# Nanobody design against an Enterobacterales AMP-binding enzyme

The target is an AMP-binding enzyme from Enterobacterales, possibly a single domain of it. The site spans two short strands, adjoining loops, a short helix and the C-terminal helix. Nothing here was measured experimentally: all structures and binding effects are computational predictions.

Target sequence: MQIAKIYSLELENILSTYRGVREVAVIPTPSPVYGEEPVAFIVPDGQHHLTSEEILDWLKVKIARFKLPARIIFTRALPRTHNGKVSKQQLKTRLAESIITLSTEDKK

Starting nanobody sequence: QVQLVESGGGLVQAEGSLRLSCLVSGDVFGDYLMGWYRQAPGKQREFVARILDGVEKLYADSVRGRFTISKDNSKKTLYLQMGSLQPEDTAVYYCRLDFLGSYWGQGTQVTVSS

Predicted structure:
Amino acid sequence: MQIAKIYSLELENILSTYRGVREVAVIPTPSPVYGEEPVAFIVPDGQHHLTSEEILDWLKVKIARFKLPARIIFTRALPRTHNGKVSKQQLKTRLAESIITLSTEDKK
Amino acid sequence: QVQLVESGGGLVQAEGSLRLSCLVSGDVFGDYLMGWYRQAPGKQREFVARILDGVEKLYADSVRGRFTISKDNSKKTLYLQMGSLQPEDTAVYYCRLDFLGSYWGQGTQVTVSS
Repeated sequence: MQIAKIYSLELENILSTYRGVREVAVIPTPSPVYGEEPVAFIVPDGQHHLTSEEILDWLKVKIARFKLPARIIFTRALPRTHNGKVSKQQLKTRLAESIITLSTEDKK
Repeated sequence: QVQLVESGGGLVQAEGSLRLSCLVSGDVFGDYLMGWYRQAPGKQREFVARILDGVEKLYADSVRGRFTISKDNSKKTLYLQMGSLQPEDTAVYYCRLDFLGSYWGQGTQVTVSS
């Protein structure tokens, strides 16, 4: 059992209690320093203003620093499988494509 | 790197209008959160409006009905159309982008005379 998977579920449970969070999914992503690091995708409820800074500050008083997500990404909807469950594989693909695009932009 | 450059501020009479622009330099893909904040002298920076993925909008109560946030993806520009301006709207207005990190512009001054 990978440590990153354990922290992903813990992070999802905690983040789902934050006022204004409708849905959350946490995935492990590659890290050059740690091997893997968690990234949280959050769907806001549309009624409350949310920022990554305020959520991270809130998390810092609730969990140990090493469990904090490396990034928080807001999205309107989480991708789903045909069964209606959140597709973490599609989230990983989406994030990997975004990282590649940003790296290409920096190199120009 | 992603950079945000605001423009469109200035001096305007009460009940007037202004349109603020925020140009995003860099190539940013995917869903992301953009917004406007403002800070009056001696006050804390406060939320004005935000737009998620170019379509889902949220406004502070104090500006709802008077301000409109929008985004033109082809121009990589975020807008704030401000109408029915009042002296209380006087502030430095900041653009914000939340995508793989938080980015802020340097701000543009809006001054509303009575």

Residues are numbered sequentially along each chain, without an antibody numbering scheme. At the start, the nanobody's CDR1 reaches target Glu105 and Phe74, and CDR2 covers the region around target His49 and Arg76. CDR3 spans the strand bearing target Ile73 and the helices on either side. A script chooses the mutations, all in the nanobody, and each round is compared with the baseline, the best design so far.

## CDR1 and contacts across the site

Round 1 mutates glycine 26 to methionine, and predicted binding is stronger. The glycine only grazes target Glu105, whereas methionine rests against both Glu105 and Leu102. Nanobody Leu100 also gains contact with target Ser98 and Ile99. A flexible, nonpolar side chain probably covers helix surface that glycine leaves exposed. Met26 joins the baseline.

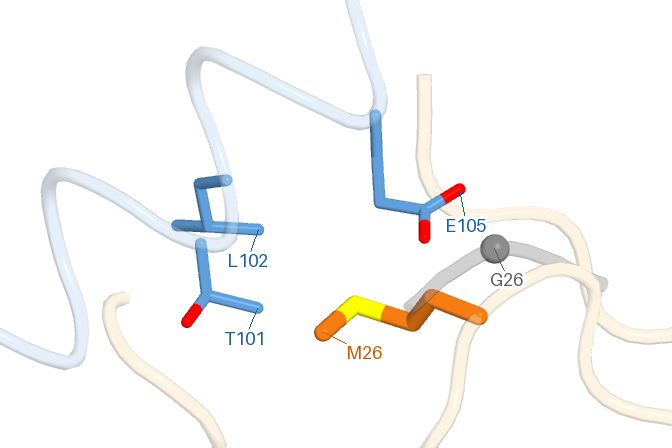
Glycine 26 to methionine beside target Thr101, Leu102 and Glu105, with the old side chain gray, the new one orange and target residues blue. In every panel, a dashed line is a polar contact in that particular model; a bond that most other predictions lack is treated as absent in the text.

In round 2, glutamate 56 to aspartate and leucine 58 to phenylalanine together lower computed binding. In CDR2, the shorter aspartate loses the glutamate's faint contact with target Gly46 and Arg76. Phenylalanine meets the same target residues as leucine, Gln47, His48 and His49, so its ring adds no new partner. Neither mutation can be blamed alone, and neither is kept.

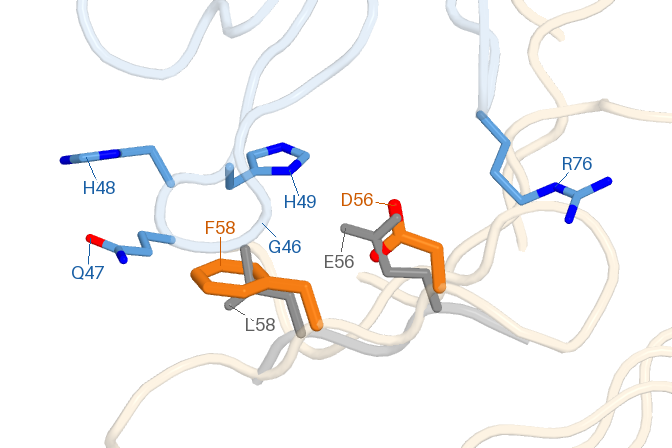
Leucine 58 to phenylalanine and glutamate 56 to aspartate, near target Gln47, His48, His49 and Arg76.

Round 3 combines leucine 100 to phenylalanine with tyrosine 103 to methionine, and predicted affinity decreases. In CDR3, Leu100 lies among target Arg71, Ile73, Ser98, Ile99 and Leu102, with a hydrogen bond to Arg71 involving backbone. Phenylalanine loses that bond and both isoleucines, suggesting that a flat ring fits poorly here. Met103 also gives up the tyrosine's slight contact with target Leu102. The baseline stands.

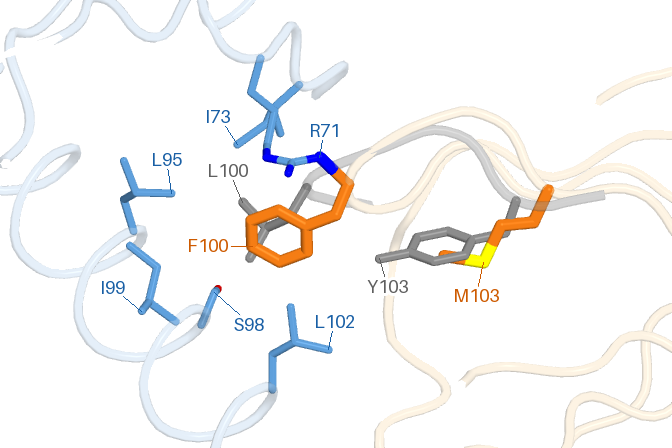
Leucine 100 to phenylalanine and tyrosine 103 to methionine, with target Arg71, Ile73, Ile99 and Leu102.

Tyrosine 32 to leucine, in round 4, leaves predicted binding about the same. This CDR1 tyrosine merely brushes target Ser98 and leucine makes no stable contact, so the position appears peripheral. Tyr32 stays.

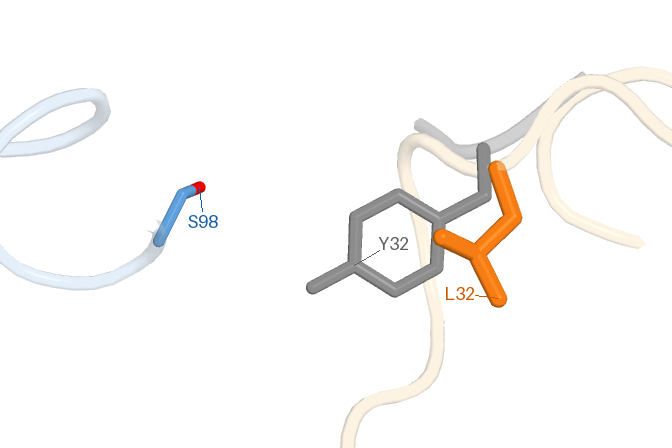
Tyrosine 32 to leucine near target Ser98.

## CDR2 and the tip of CDR3

Round 5 introduces aspartate 53 to serine and phenylalanine 99 to tryptophan, and the modelled interface deteriorates sharply. In the baseline, CDR2 Asp53 forms a salt bridge with target Arg76, while CDR3 Phe99 lies against target Ser98 and Leu102. The variant cannot be placed reliably on the target. Lost charge pairing or excess ring bulk could be responsible, and both mutations are discarded.

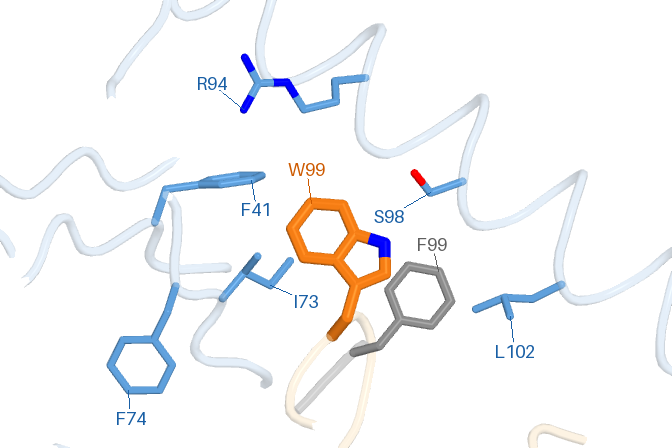
Phenylalanine 99 to tryptophan, with target Ile73, Phe74, Ser98 and Leu102.

In round 6, leucine 52 to isoleucine is expected to reduce affinity. Both side chains reach target Pro44, Thr75 and Arg76, but only leucine also touches Phe74. The two are equal in size, so branching closer to the backbone probably makes the poorer fit. Leu52 is retained.

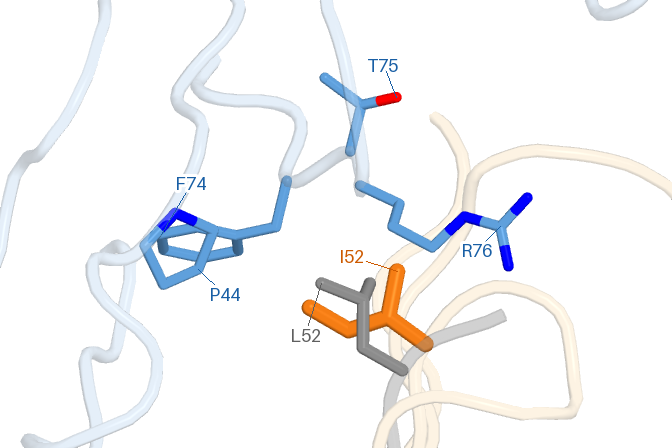
Leucine 52 to isoleucine among target Pro44, Phe74, Thr75 and Arg76.

Predicted binding is much weaker when round 7 changes leucine 100 to lysine. No dependable binding arrangement emerges. Lysine would bring a positive charge among target Ile73, Ile99 and Leu102, next to the similarly charged Arg71, which is a likely cause. The mutation is dropped.

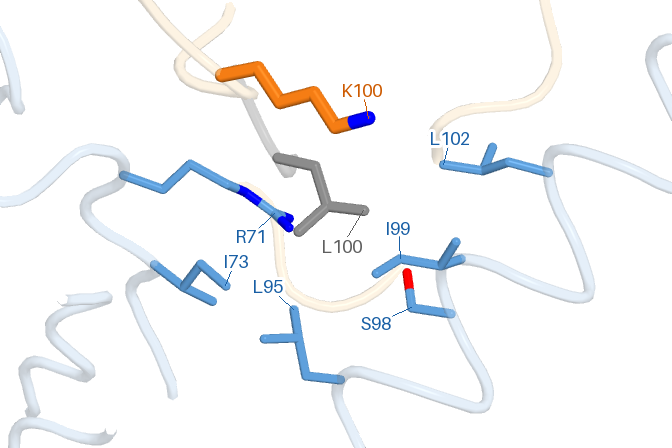
Leucine 100 to lysine, with target Arg71, Ile73, Ile99 and Leu102.

Round 8 pairs leucine 58 to tyrosine with phenylalanine 99 to glutamine, and computed binding falls steeply. The variant's position on the target is uncertain, so its contacts cannot be read. Tyrosine may crowd the target's Gln47–His49 loop, and glutamine offers target Leu102 a polar amide in place of a nonpolar ring. Their effects cannot be separated, and the baseline is unchanged.

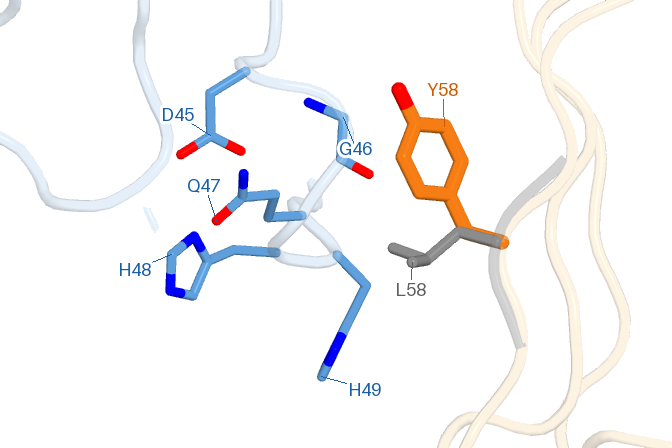
Leucine 58 to tyrosine, overlaid on the baseline pose beside target Gln47, His48 and His49.

## CDR1 and the neighbouring loops

With methionine 26 to glycine and glutamate 56 to aspartate in round 9, predicted affinity decreases. Glycine gives up the contacts with target Leu102 and Glu105, and nanobody Leu100 loses target Ser98. Asp56 touches target Arg76 this time, without rescuing the design. The result agrees with round 1, which isolates the value of methionine. Both mutations are set aside.

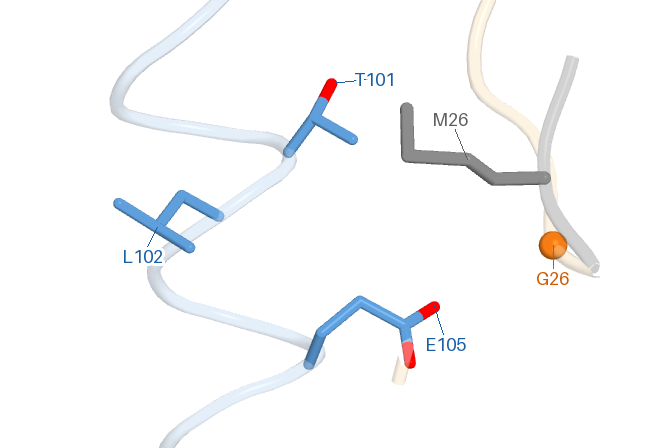
Methionine 26 to glycine beside target Thr101, Leu102 and Glu105.

Round 10 makes methionine 26 to glycine along with phenylalanine 99 to tyrosine, and computed binding goes down. Position 26 again loses its hold on the helix. Tyr99 keeps target Leu102 but not Ser98, and nanobody Leu100 loses target Ile99. Removing methionine could account for the decline, so tyrosine's own effect is unresolved. The baseline keeps Met26 and Phe99.

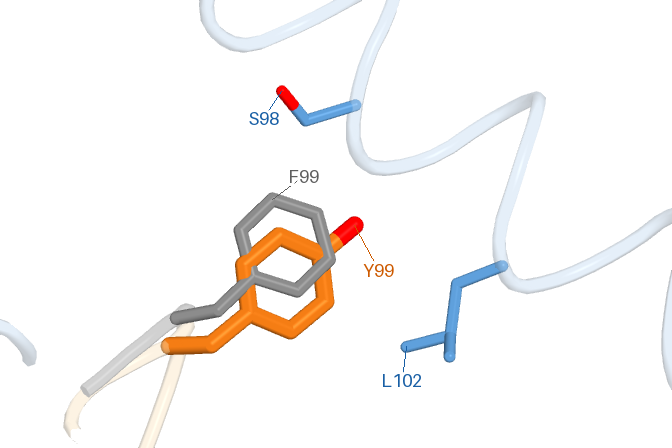
Phenylalanine 99 to tyrosine near target Ser98 and Leu102.

Leucine 58 to serine, in round 11, is expected to reduce affinity greatly. Leucine lies along target Gln47, His48 and His49, whereas the serine variant has no reliably modelled complex. A small polar side chain probably cannot provide the same cover for this loop. Leu58 remains.

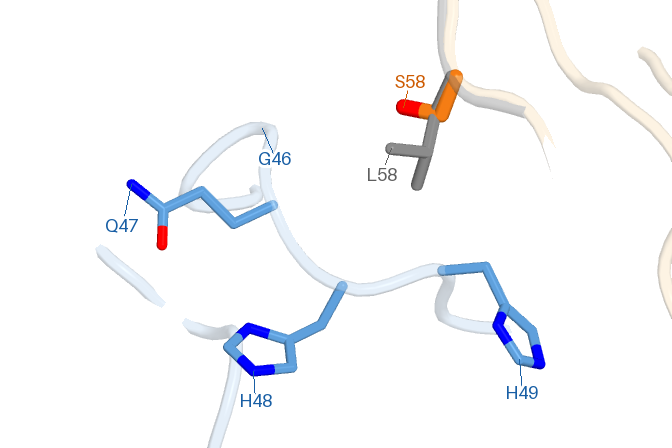
Leucine 58 to serine, overlaid on the baseline pose beside target Gln47, His48 and His49.

Round 12 changes aspartate 27 to methionine and aspartate 98 to glutamate, and the modelled interface improves. In CDR1, Asp27 scarcely reaches target Glu105, which shares its negative charge. Met27 contacts Glu105 and Lys108 and makes a hydrogen bond to Glu105 involving backbone. Nanobody Gln1, Val2 and Val28 also engage that glutamate, although Gln1 releases target Asp106.

In CDR3, Glu98 preserves the contact with target Phe74 and the hydrogen bond to Ser52, and adds a bond to the Ser52 backbone. Nanobody Leu52 loses target Phe74. Relief of charge repulsion and a longer reach may both help, and the two mutations enter the baseline together.

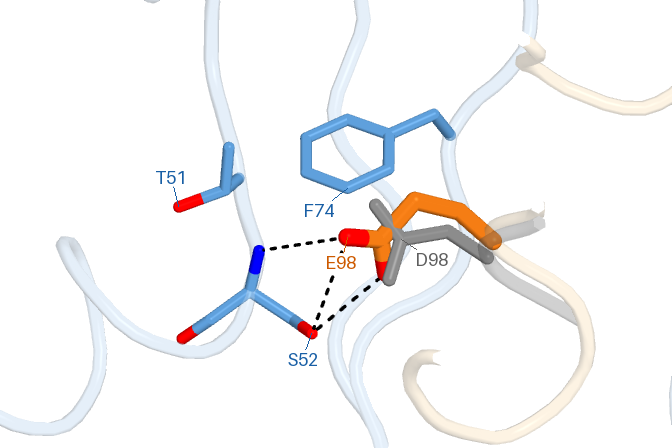
Aspartate 98 to glutamate beside target Thr51, Ser52 and Phe74.

In round 13, aspartate 53 to glutamate with phenylalanine 99 to asparagine makes predicted binding far weaker. In the baseline, Asp53 rests on target Arg76 and Phe99 covers target Ser98, Thr101 and Leu102. The variant yields no trustworthy placement. Losing the ring's nonpolar surface is a plausible cause, though the longer acid may contribute. Neither mutation is adopted.

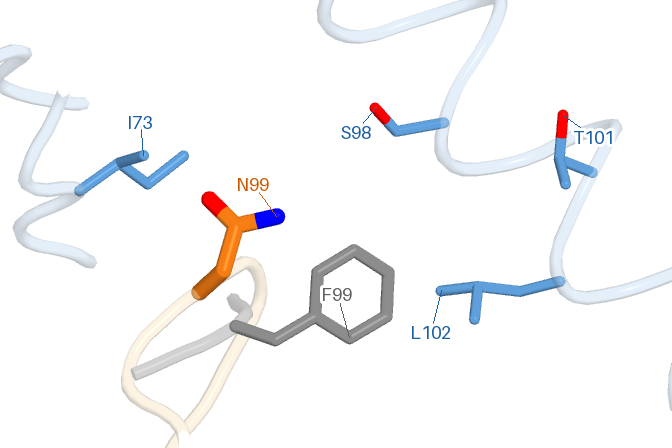
Phenylalanine 99 to asparagine, with target Ser98, Thr101 and Leu102.

## CDR3 and the surfaces around it

Round 14 combines arginine 96 to histidine with serine 102 to alanine, and predicted affinity increases substantially. His96 keeps the contact with target Thr51 but gives up arginine's salt bridge to Glu53. Ala102 still touches target Glu53 but loses serine's hydrogen bond to Ser52. Meanwhile, nanobody Tyr37 and Glu98 gain contact with target Thr51, and Glu98 settles against Ser52. Smaller side chains may let the surfaces fit more closely, outweighing the lost polar bonds. Both mutations are carried forward, with their separate shares unknown.

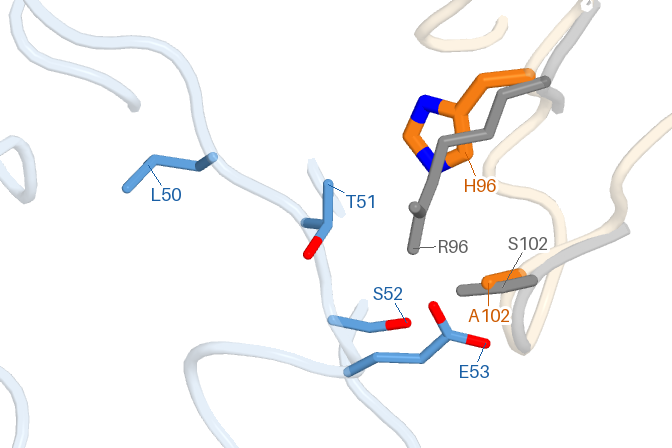
Arginine 96 to histidine and serine 102 to alanine, facing target Thr51, Ser52 and Glu53.

Round 15 tests aspartate 53 to glutamate with alanine 102 to valine, and computed binding goes down markedly. The new glutamate keeps target Arg76 and adds hydrogen bonds to Thr75 and the Arg76 backbone. Valine, however, loses target Glu53 and only skims Ser52. Farther away, nanobody Gln1 and Val2 lose target Glu105, and Met27 loses Thr104. Either larger side chain might shift the nanobody, so the added bonds need not mean a better fit. The pair is rejected.

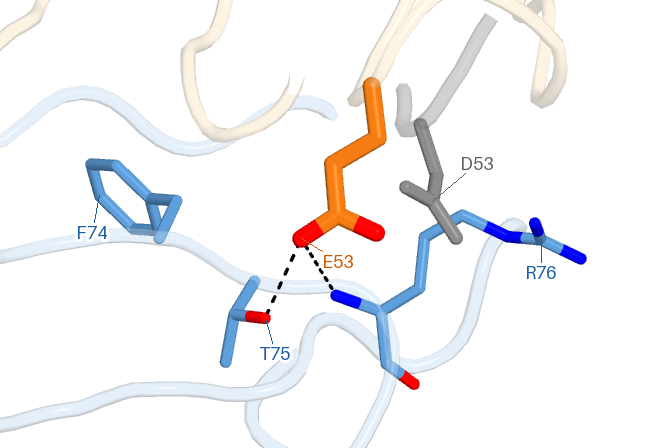
Aspartate 53 to glutamate beside target Phe74, Thr75 and Arg76.

The modelled interface deteriorates greatly with leucine 100 to glutamine in round 16. Glutamine keeps only its contact with target Arg71, losing the hydrogen bond as well as Ile73, Ser98, Ile99 and Leu102. Nanobody Gln1, Val2 and Met26 also part from target Glu105. As with lysine, a polar end group seems ill suited to this largely hydrophobic patch. Leu100 is kept.

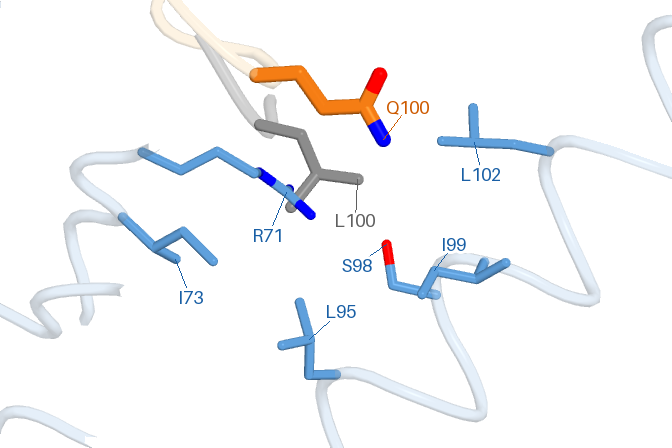
Leucine 100 to glutamine, with target Arg71, Ile73, Ile99 and Leu102.

In round 17, histidine 96 to asparagine weakens predicted binding. Histidine lies against target Thr51, which asparagine hardly reaches. Taken with round 14, this suggests that the position suits a compact ring and that further shrinking costs contact. His96 stays.

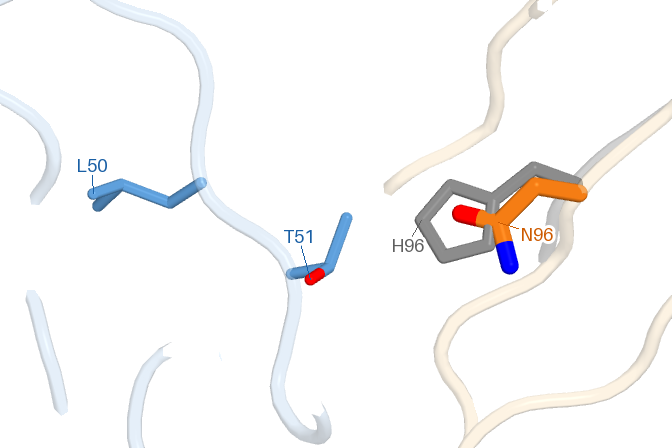
Histidine 96 to asparagine near target Leu50 and Thr51.

## The complete interface

The best design is the one from round 14, which carries Met26, Met27, His96, Glu98 and Ala102. Its predicted binding is far stronger than that of the starting nanobody, and its interface is modelled with confidence.

Final nanobody sequence: QVQLVESGGGLVQAEGSLRLSCLVSMMVFGDYLMGWYRQAPGKQREFVARILDGVEKLYADSVRGRFTISKDNSKKTLYLQMGSLQPEDTAVYYCHLEFLGAYWGQGTQVTVSS

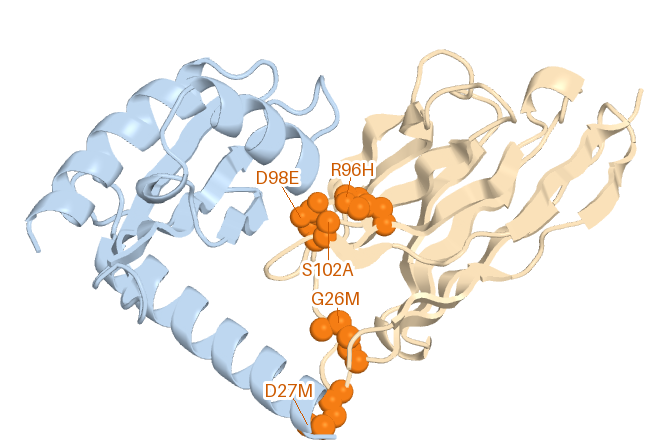
The final complex, with the target pale blue, the nanobody pale orange and side chains that differ from the start as orange spheres.

## What the target wants from a binder

Between the target's Ile73 strand and C-terminal helix, the predictions favor leucine at nanobody position 100. Lysine and glutamine are strongly disfavored, and phenylalanine also fares worse in a paired change. Next door, Phe99 covers target Thr101 and Leu102. Every variant replacing it has weaker predicted binding, although each carries a second mutation.

Near target Glu105, the predictions favor uncharged, flexible CDR1 side chains and hydrogen bonds involving backbone. Methionine is preferred over glycine at position 26, while the support for Met27 is shared with Glu98. In CDR2, they favor leucine at 52 and 58, with Asp53 left against target Arg76. Isoleucine at 52 and serine at 58 are best avoided, and aromatic rings at 58 show no benefit in the pairs tested.

Around target Thr51, Ser52 and Glu53, the predictions favor a close fit: a histidine ring at 96, a hydrogen-bonding glutamate at 98 and a small alanine at 102. Across this site, matching shape and covering nonpolar surface appear to matter more to computed binding than adding polar bonds.